# Mutations in a minibinder against a Methanobacteriales RNA-binding protein

The target was an RNA-binding protein from Methanobacteriales, or possibly one domain of it. Its site consisted mainly of β-strands, together with a short helical segment and the N-terminal loop.

Target sequence: MCESTVYNTQGTKLMDDVIHIKINGEKIEMLDILNQGMTVEGKIVELDLEKHSIFIKLKINDQLKKKNIPLIS

Starting sequence of the 80-residue binder: DVNSYEIFYGRFEDGNLIAYTKNDPIIIPLKEYPGGIEIELAASERPGYAKVIVTLTSEDGETKTVTIYYPSEKAAKKHQ

All structures and binding effects described here were computed, and none is an experimental finding. Each mutant was compared with the parent sequence, meaning the best design up to that point. Target residues are labelled as such; all others belong to the binder.

## Gly35Leu and Ile39Leu

Both mutations lay in binder strand 5, where Gly35 grazed target Asn24 and Ile39 formed a backbone hydrogen bond with target Ile21. Bearing these substitutions, the binder was predicted to bind with roughly unchanged strength, and the parent sequence was kept. Leu35 hydrogen-bonded through its backbone to target Asn24, and Leu39 preserved the existing pairing, as might be expected of a conservative exchange.

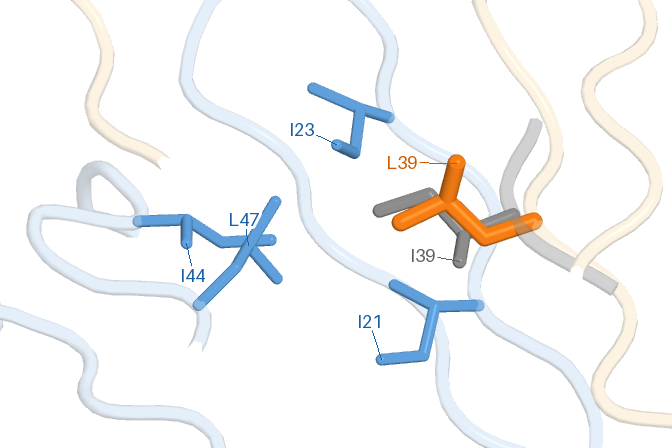
Ile39Leu with target Ile21, Ile23, Ile44 and Leu47, showing the old side chain in gray, the new one in orange and target residues in blue. Dashes in these pictures mark polar contacts in a single prediction; the discussion ignores those that don't recur across predictions.

## Arg11Ile and Glu38Trp

Arg11, in strand 2, lightly touched target Val45, Glu46 and Leu47, while Glu38, in strand 5, lay against target Lys22. After both mutations, the binder was expected to bind far more loosely. No reliable pose emerged, so new contacts could not be assigned. Losing an acid beside a lysine may have contributed.

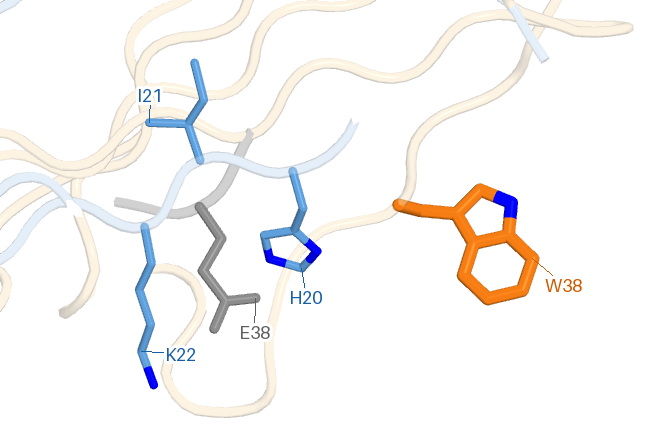
Glu38Trp, laid onto the earlier design's pose, with target His20, Ile21 and Lys22.

## Ile37Thr and Ile68Leu

Ile37, in strand 5, paired backbones with target Ile23 and packed against it; Ile68, in strand 7, only brushed target Leu49. Next to the parent sequence, this mutant was predicted to bind better, and both mutations were carried forward. Thr37 kept the same interactions, and Leu68 had no persistent contact. Ile7 now met target Leu49, while Leu41 left target Glu3. Repacking may have helped, but neither mutation could be credited alone.

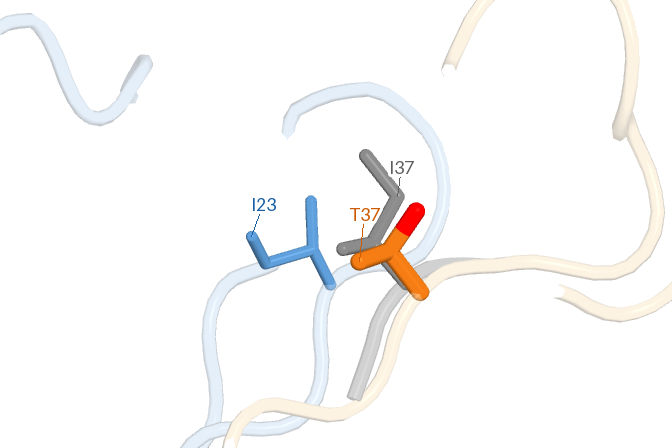
Ile37Thr with target Ile23.

## Gly10Ala and Thr37Ile

Gly10, in strand 2, paired backbones with target Leu47, and Thr37 both paired and packed with target Ile23. Under these mutations, the modelled interaction was essentially unaffected, and the parent sequence stood. Both pairings survived. Ala10 added packing against target Leu47, whereas position 37 lost its packing and Ile7 left target Leu49. The changes may have offset each other, or each may have mattered little.

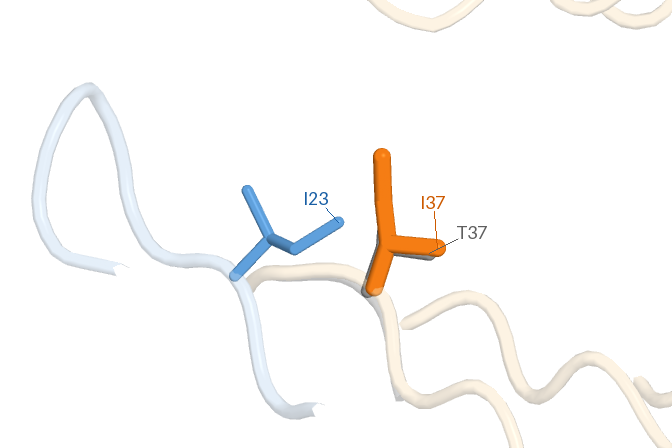
Thr37Ile with target Ile23.

## Ile7Ala and Val52Ala

Ile7, in strand 1, and Val52, in strand 6, both rested against target Leu49. The binder bearing the alanines was predicted to stick better than the parent sequence, which it replaced. Ala7 made no lasting contact, Ala52 only skimmed that leucine, and Lys74 lost its salt bridge to target Glu3. These losses did not explain the gain, although smaller side chains may have eased crowding.

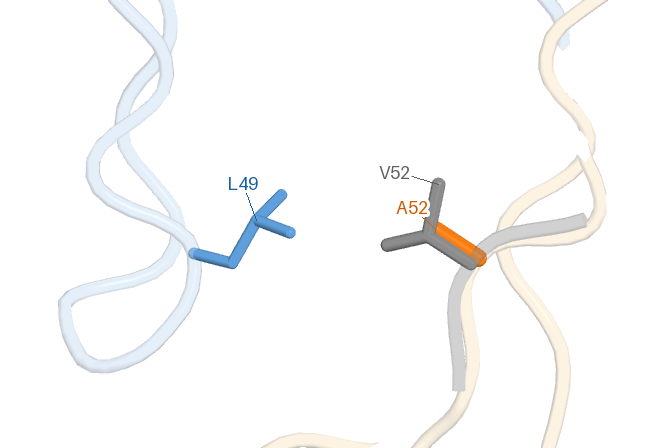
Val52Ala with target Leu49.

## Phe12Val and Ile39Val

Phe12, in strand 2, packed against target Ile44 and Val45 and paired with the latter's backbone; Ile39 paired with target Ile21. Following these mutations, the binder was expected to bind far less tightly. Val39 kept its pairing, but Val12 packed against target Leu47 instead, and Tyr9 lost its hold on target Glu46 and Asp48. New packing by Glu38, Leu41 and Tyr70 apparently could not compensate. Valine may have been too short to cover the hydrophobic surface reached by phenylalanine.

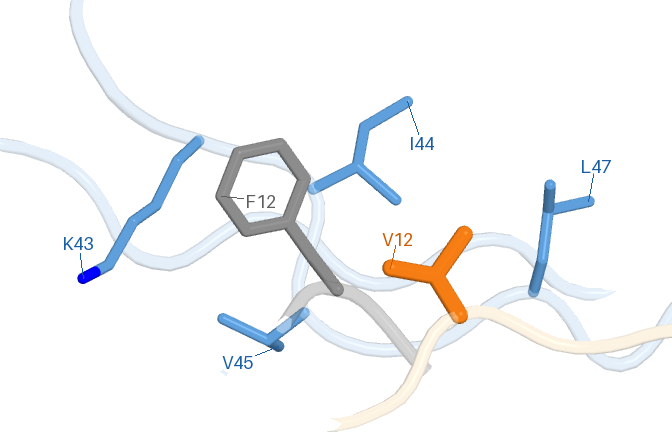
Phe12Val with target Lys43, Ile44, Val45 and Leu47.

## Arg11Pro and Ile39Tyr

Arg11 grazed target Val45, and Ile39 paired with target Ile21. Bearing both substitutions, the binder was predicted to bind much less strongly. Pro11 made only glancing contacts. Tyr39 kept the pairing and packed against target Ile21, Ile23 and Leu47, while Thr37 lost its packing. Proline, which lacks an amide hydrogen, may have distorted strand 2, or tyrosine may have crowded the interface.

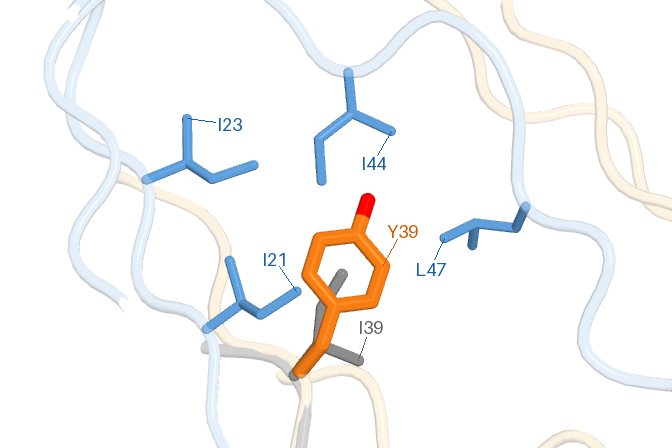
Ile39Tyr with target Ile21, Ile23, Ile44 and Leu47.

## Phe8Asp and Glu38Asp

The loop residue Phe8 paired backbones with target Leu49 and lay against target Glu50. Glu38 hydrogen-bonded to target His20 and packed against target Lys22. After these mutations, the binder was expected to bind more loosely. Asp8 had no stable contact, Asp38 scarcely reached the target, and Tyr9 lost target Glu46 and Asp48. Aspartate was plausibly too short at position 38, or repelled by the acidic surface near position 8.

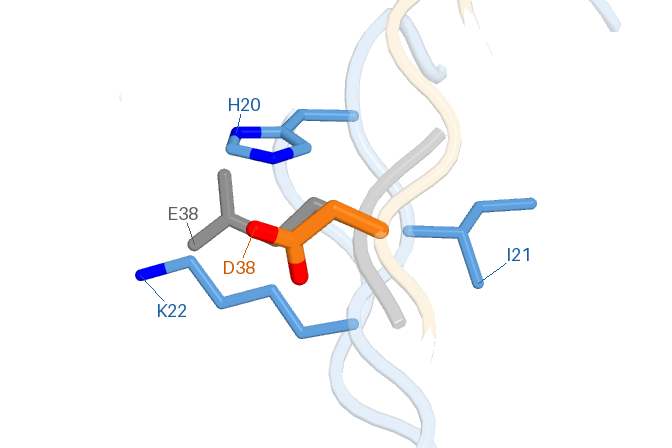
Glu38Asp with target His20, Ile21 and Lys22.

## Phe12Ile

Phe12 covered target Ile44 and Val45 and paired with the valine's backbone. Next to the parent sequence, Phe12Ile was predicted to bind worse. Ile12 packed against target Ile44 and Leu47, and its backbone pairing moved to the leucine. Tyr9 likewise moved from target Glu46 and Asp48 to target Glu50. This suggested that the aromatic ring had helped keep the strands in register.

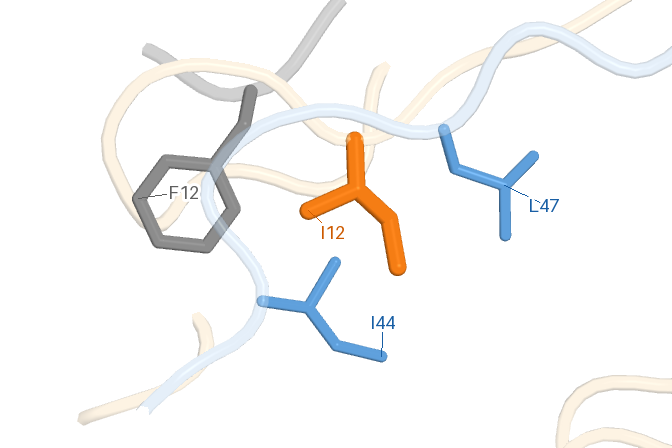
Phe12Ile, with the old binder laid onto the new pose, beside target Ile44 and Leu47.

## Tyr9Glu

Tyr9, in strand 2, hydrogen-bonded to target Glu46 and lay across it and target Asp48. Under Tyr9Glu, the modelled interaction was disfavoured. Glu9 sat near the like charge of target Glu50, Gly10 and Phe12 lost their backbone pairing, and Leu17 left target Leu47. Repulsion from this acidic stretch probably loosened the strand.

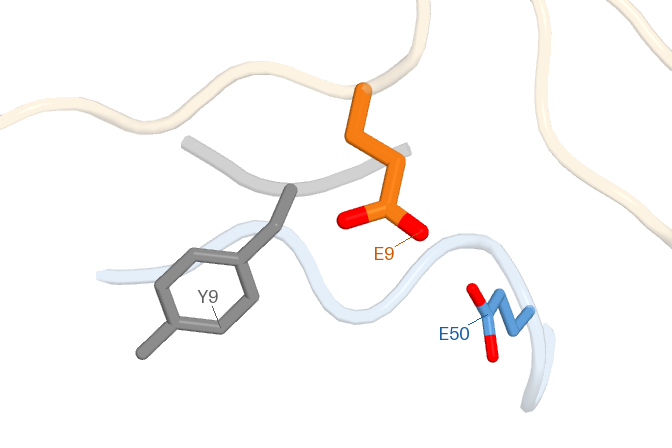
Tyr9Glu, with the old binder laid onto the new pose, beside target Glu50.

## Phe8Tyr and Gly10His

Phe8 engaged target Leu49 and Glu50, and Gly10 paired with target Leu47. The binder bearing both mutations was predicted to stick less well than the parent sequence. Tyr8 retained only faint contacts. His10 kept the pairing, gained hydrogen bonding to the backbone of target Leu47, and packed against target Leu47 and Leu49, while Leu17 lost its packing. The added bulk may have displaced more useful interactions.

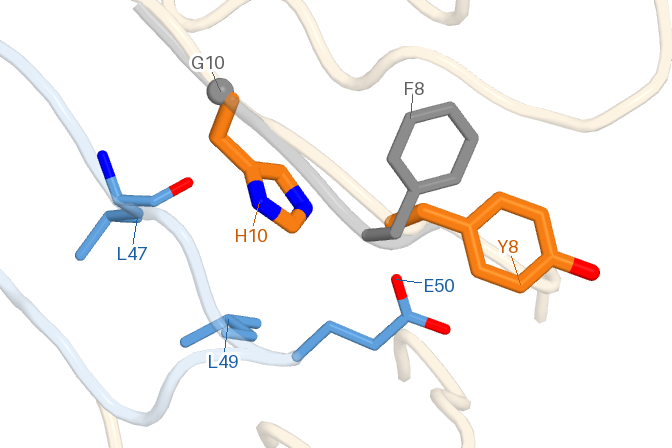
Gly10His and Phe8Tyr with target Leu47, Leu49 and Glu50.

## Leu41Pro and Ala52Thr

Leu41, in strand 5, packed against target Ser4 and Ile19 and paired with the latter's backbone; Ala52 skimmed target Leu49. Following these mutations, the binder was expected to bind less tightly. Pro41 packed against target Glu3 and Ile19 but lost the pairing, consistent with its inability to donate a backbone hydrogen bond. Thr52 pressed against target Leu49, possibly restoring crowding, and Leu17 and Lys74 lost packing.

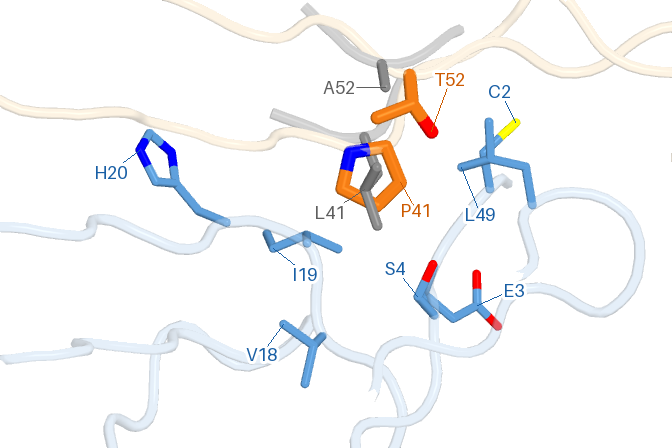
Leu41Pro and Ala52Thr with target residues including Glu3, Ser4, Ile19 and Leu49.

## Leu41Glu

Leu41, which lay against target Ser4 and Ile19, was next mutated alone. Bearing Leu41Glu, the binder was predicted to bind far less strongly. Glu41 kept the backbone pairing, packed against target Cys2, Glu3 and Ser4, and hydrogen-bonded to the serine. It no longer packed against target Ile19, and Tyr9 lost target Glu46 and Asp48. Exchanging hydrophobic contact for a carboxylate beside another acid probably cost more than the hydrogen bond returned.

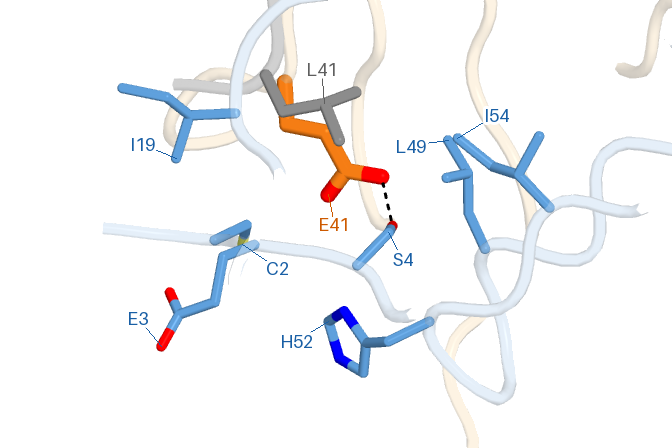
Leu41Glu with target residues including Cys2, Glu3, Ser4 and Ile19.

## Glu73Arg and Ala75Lys

In the binder's helix, Glu73 brushed target Glu50 and His52, and Ala75 brushed target Met1. Under these mutations, the computed interaction was disfavoured. Arg73 packed against target His52, Lys75 found no steady partner, and distant Tyr9 lost target Glu46 and Asp48. Neither new charge formed a salt bridge with the target, and the local contacts left the decline unexplained.

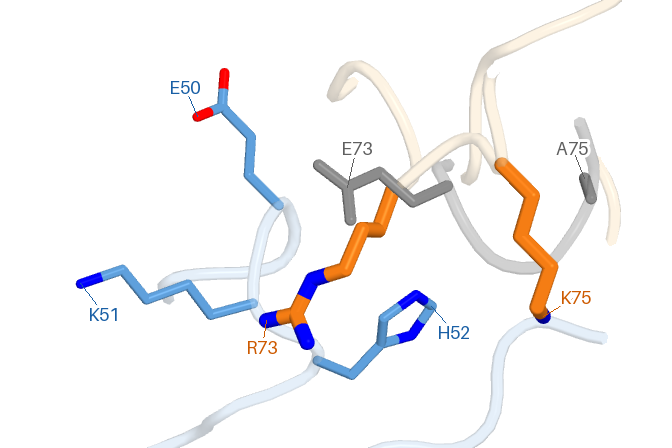
Glu73Arg and Ala75Lys with target Glu50, Lys51 and His52.

## Glu73Gln

Glu73, at the fringe of target Glu50 and His52, was exchanged for its neutral amide. The binder bearing Glu73Gln was predicted to stick less well than the parent sequence. Gln73 grazed only target His52, which offered no clear explanation. Since both mutants lacking this acid fared worse, it may have stabilised the binder itself.

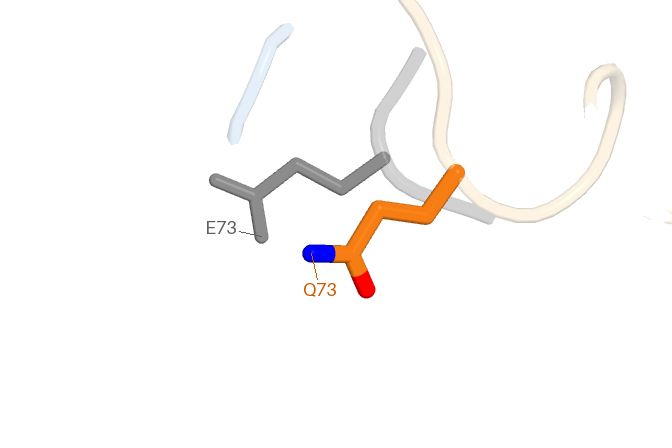
Glu73Gln, with no target residue near enough to be drawn.

## Ala42Val

Ala42, in strand 5, made marginal contact with target Cys2. Following Ala42Val, the binder was expected to bind about as tightly as the parent sequence, which was retained. Val42 remained equally peripheral. Tyr9 exchanged target Glu46 and Asp48 for hydrogen bonding and packing with target Glu50, and Leu41 reached target Leu49. The usual Tyr9 contacts thus appeared replaceable in this setting.

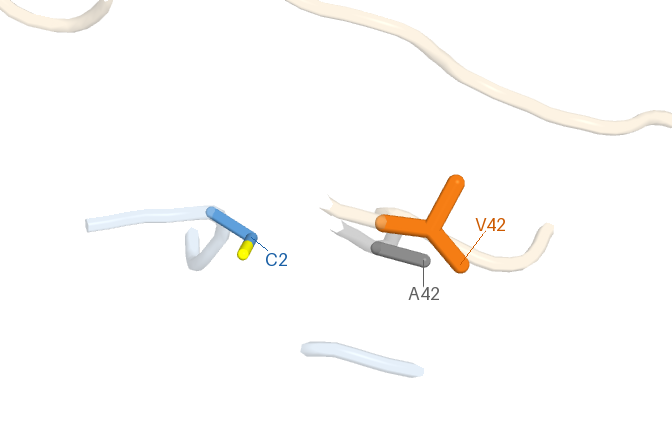
Ala42Val with target Cys2.

## Phe8Gly

Phe8 paired with the backbone of target Leu49 and rested against target Glu50. Next to the parent sequence, Phe8Gly was predicted to bind better, and it was carried forward. Gly8 hydrogen-bonded to the backbones of both residues, Tyr70 packed against target Glu50, and Lys74 regained its salt bridge to target Glu3. Glycine permits backbone angles unfavourable to phenylalanine, tyrosine and aspartate, which probably let the loop fit the target's helical segment.

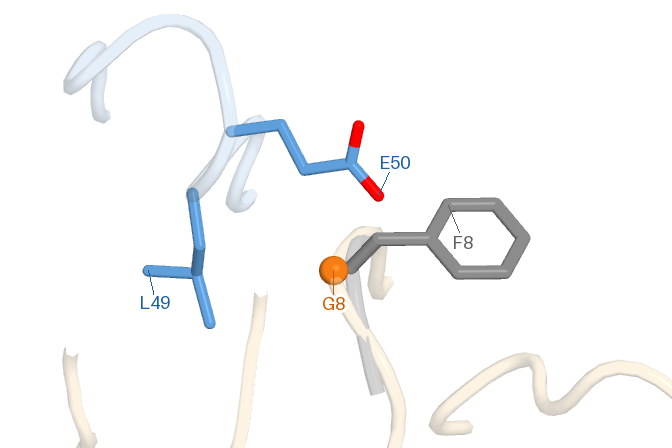
Phe8Gly with target Leu49 and Glu50.

## Gly10Lys and Glu38Ala

Gly10 paired with target Leu47, and Glu38 engaged target His20 and Lys22. Following these mutations, the binder was predicted to bind far less tightly. Lys10 kept the pairing and packed against target Leu47, but Leu17 lost that contact and Gly8 lost its bond to target Glu50. Ala38 hardly reached the target. Crowding at position 10, loss of the glutamate, or both could have been responsible.

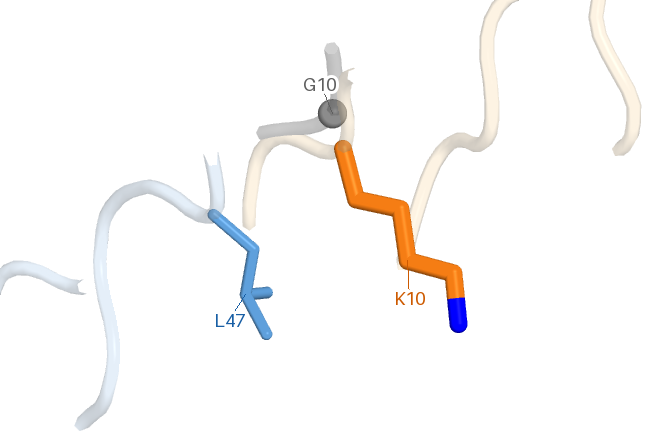
Gly10Lys with target Leu47.

## Final design and the preferences of the target

The best design combined Ile7Ala, Phe8Gly, Ile37Thr, Val52Ala and Ile68Leu. It was predicted to bind far better than the starting sequence, with a confidently modelled interface.

Final sequence: DVNSYEAGYGRFEDGNLIAYTKNDPIIIPLKEYPGGTEIELAASERPGYAKAIVTLTSEDGETKTVTLYYPSEKAAKKHQ

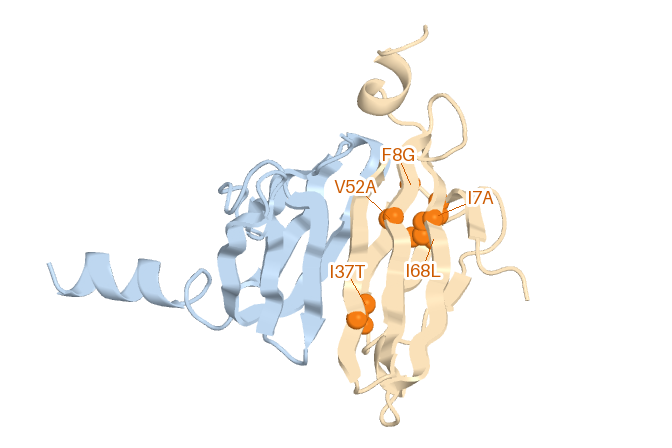
The final complex, with the target in pale blue, the binder in pale orange and side chains that differ from the start as orange spheres.

The predictions favoured a binder that paired backbones with both sides of the site: Gly8, Gly10 and Phe12 along target Val45 to Glu50, and Thr37, Ile39 and Leu41 along target Ile19 to Ile23. Single mutations supported flexible glycine at position 8, tyrosine over an acid at 9, aromatic phenylalanine at 12, hydrophobic leucine at 41 and, for unclear reasons, glutamate at 73. Paired mutations suggested, less firmly, small residues at 7 and 52, glycine or alanine at 10, full-length glutamate at 38, and isoleucine or leucine at 39.

The predictions generally disfavoured mutants with acids at 8, 9 or 41, prolines in the pairing strands, or bulky residues at 10. Additional side-chain contacts often accompanied worse predicted binding, so the favoured design was one that covered the target's hydrophobic residues while leaving the backbones room to meet.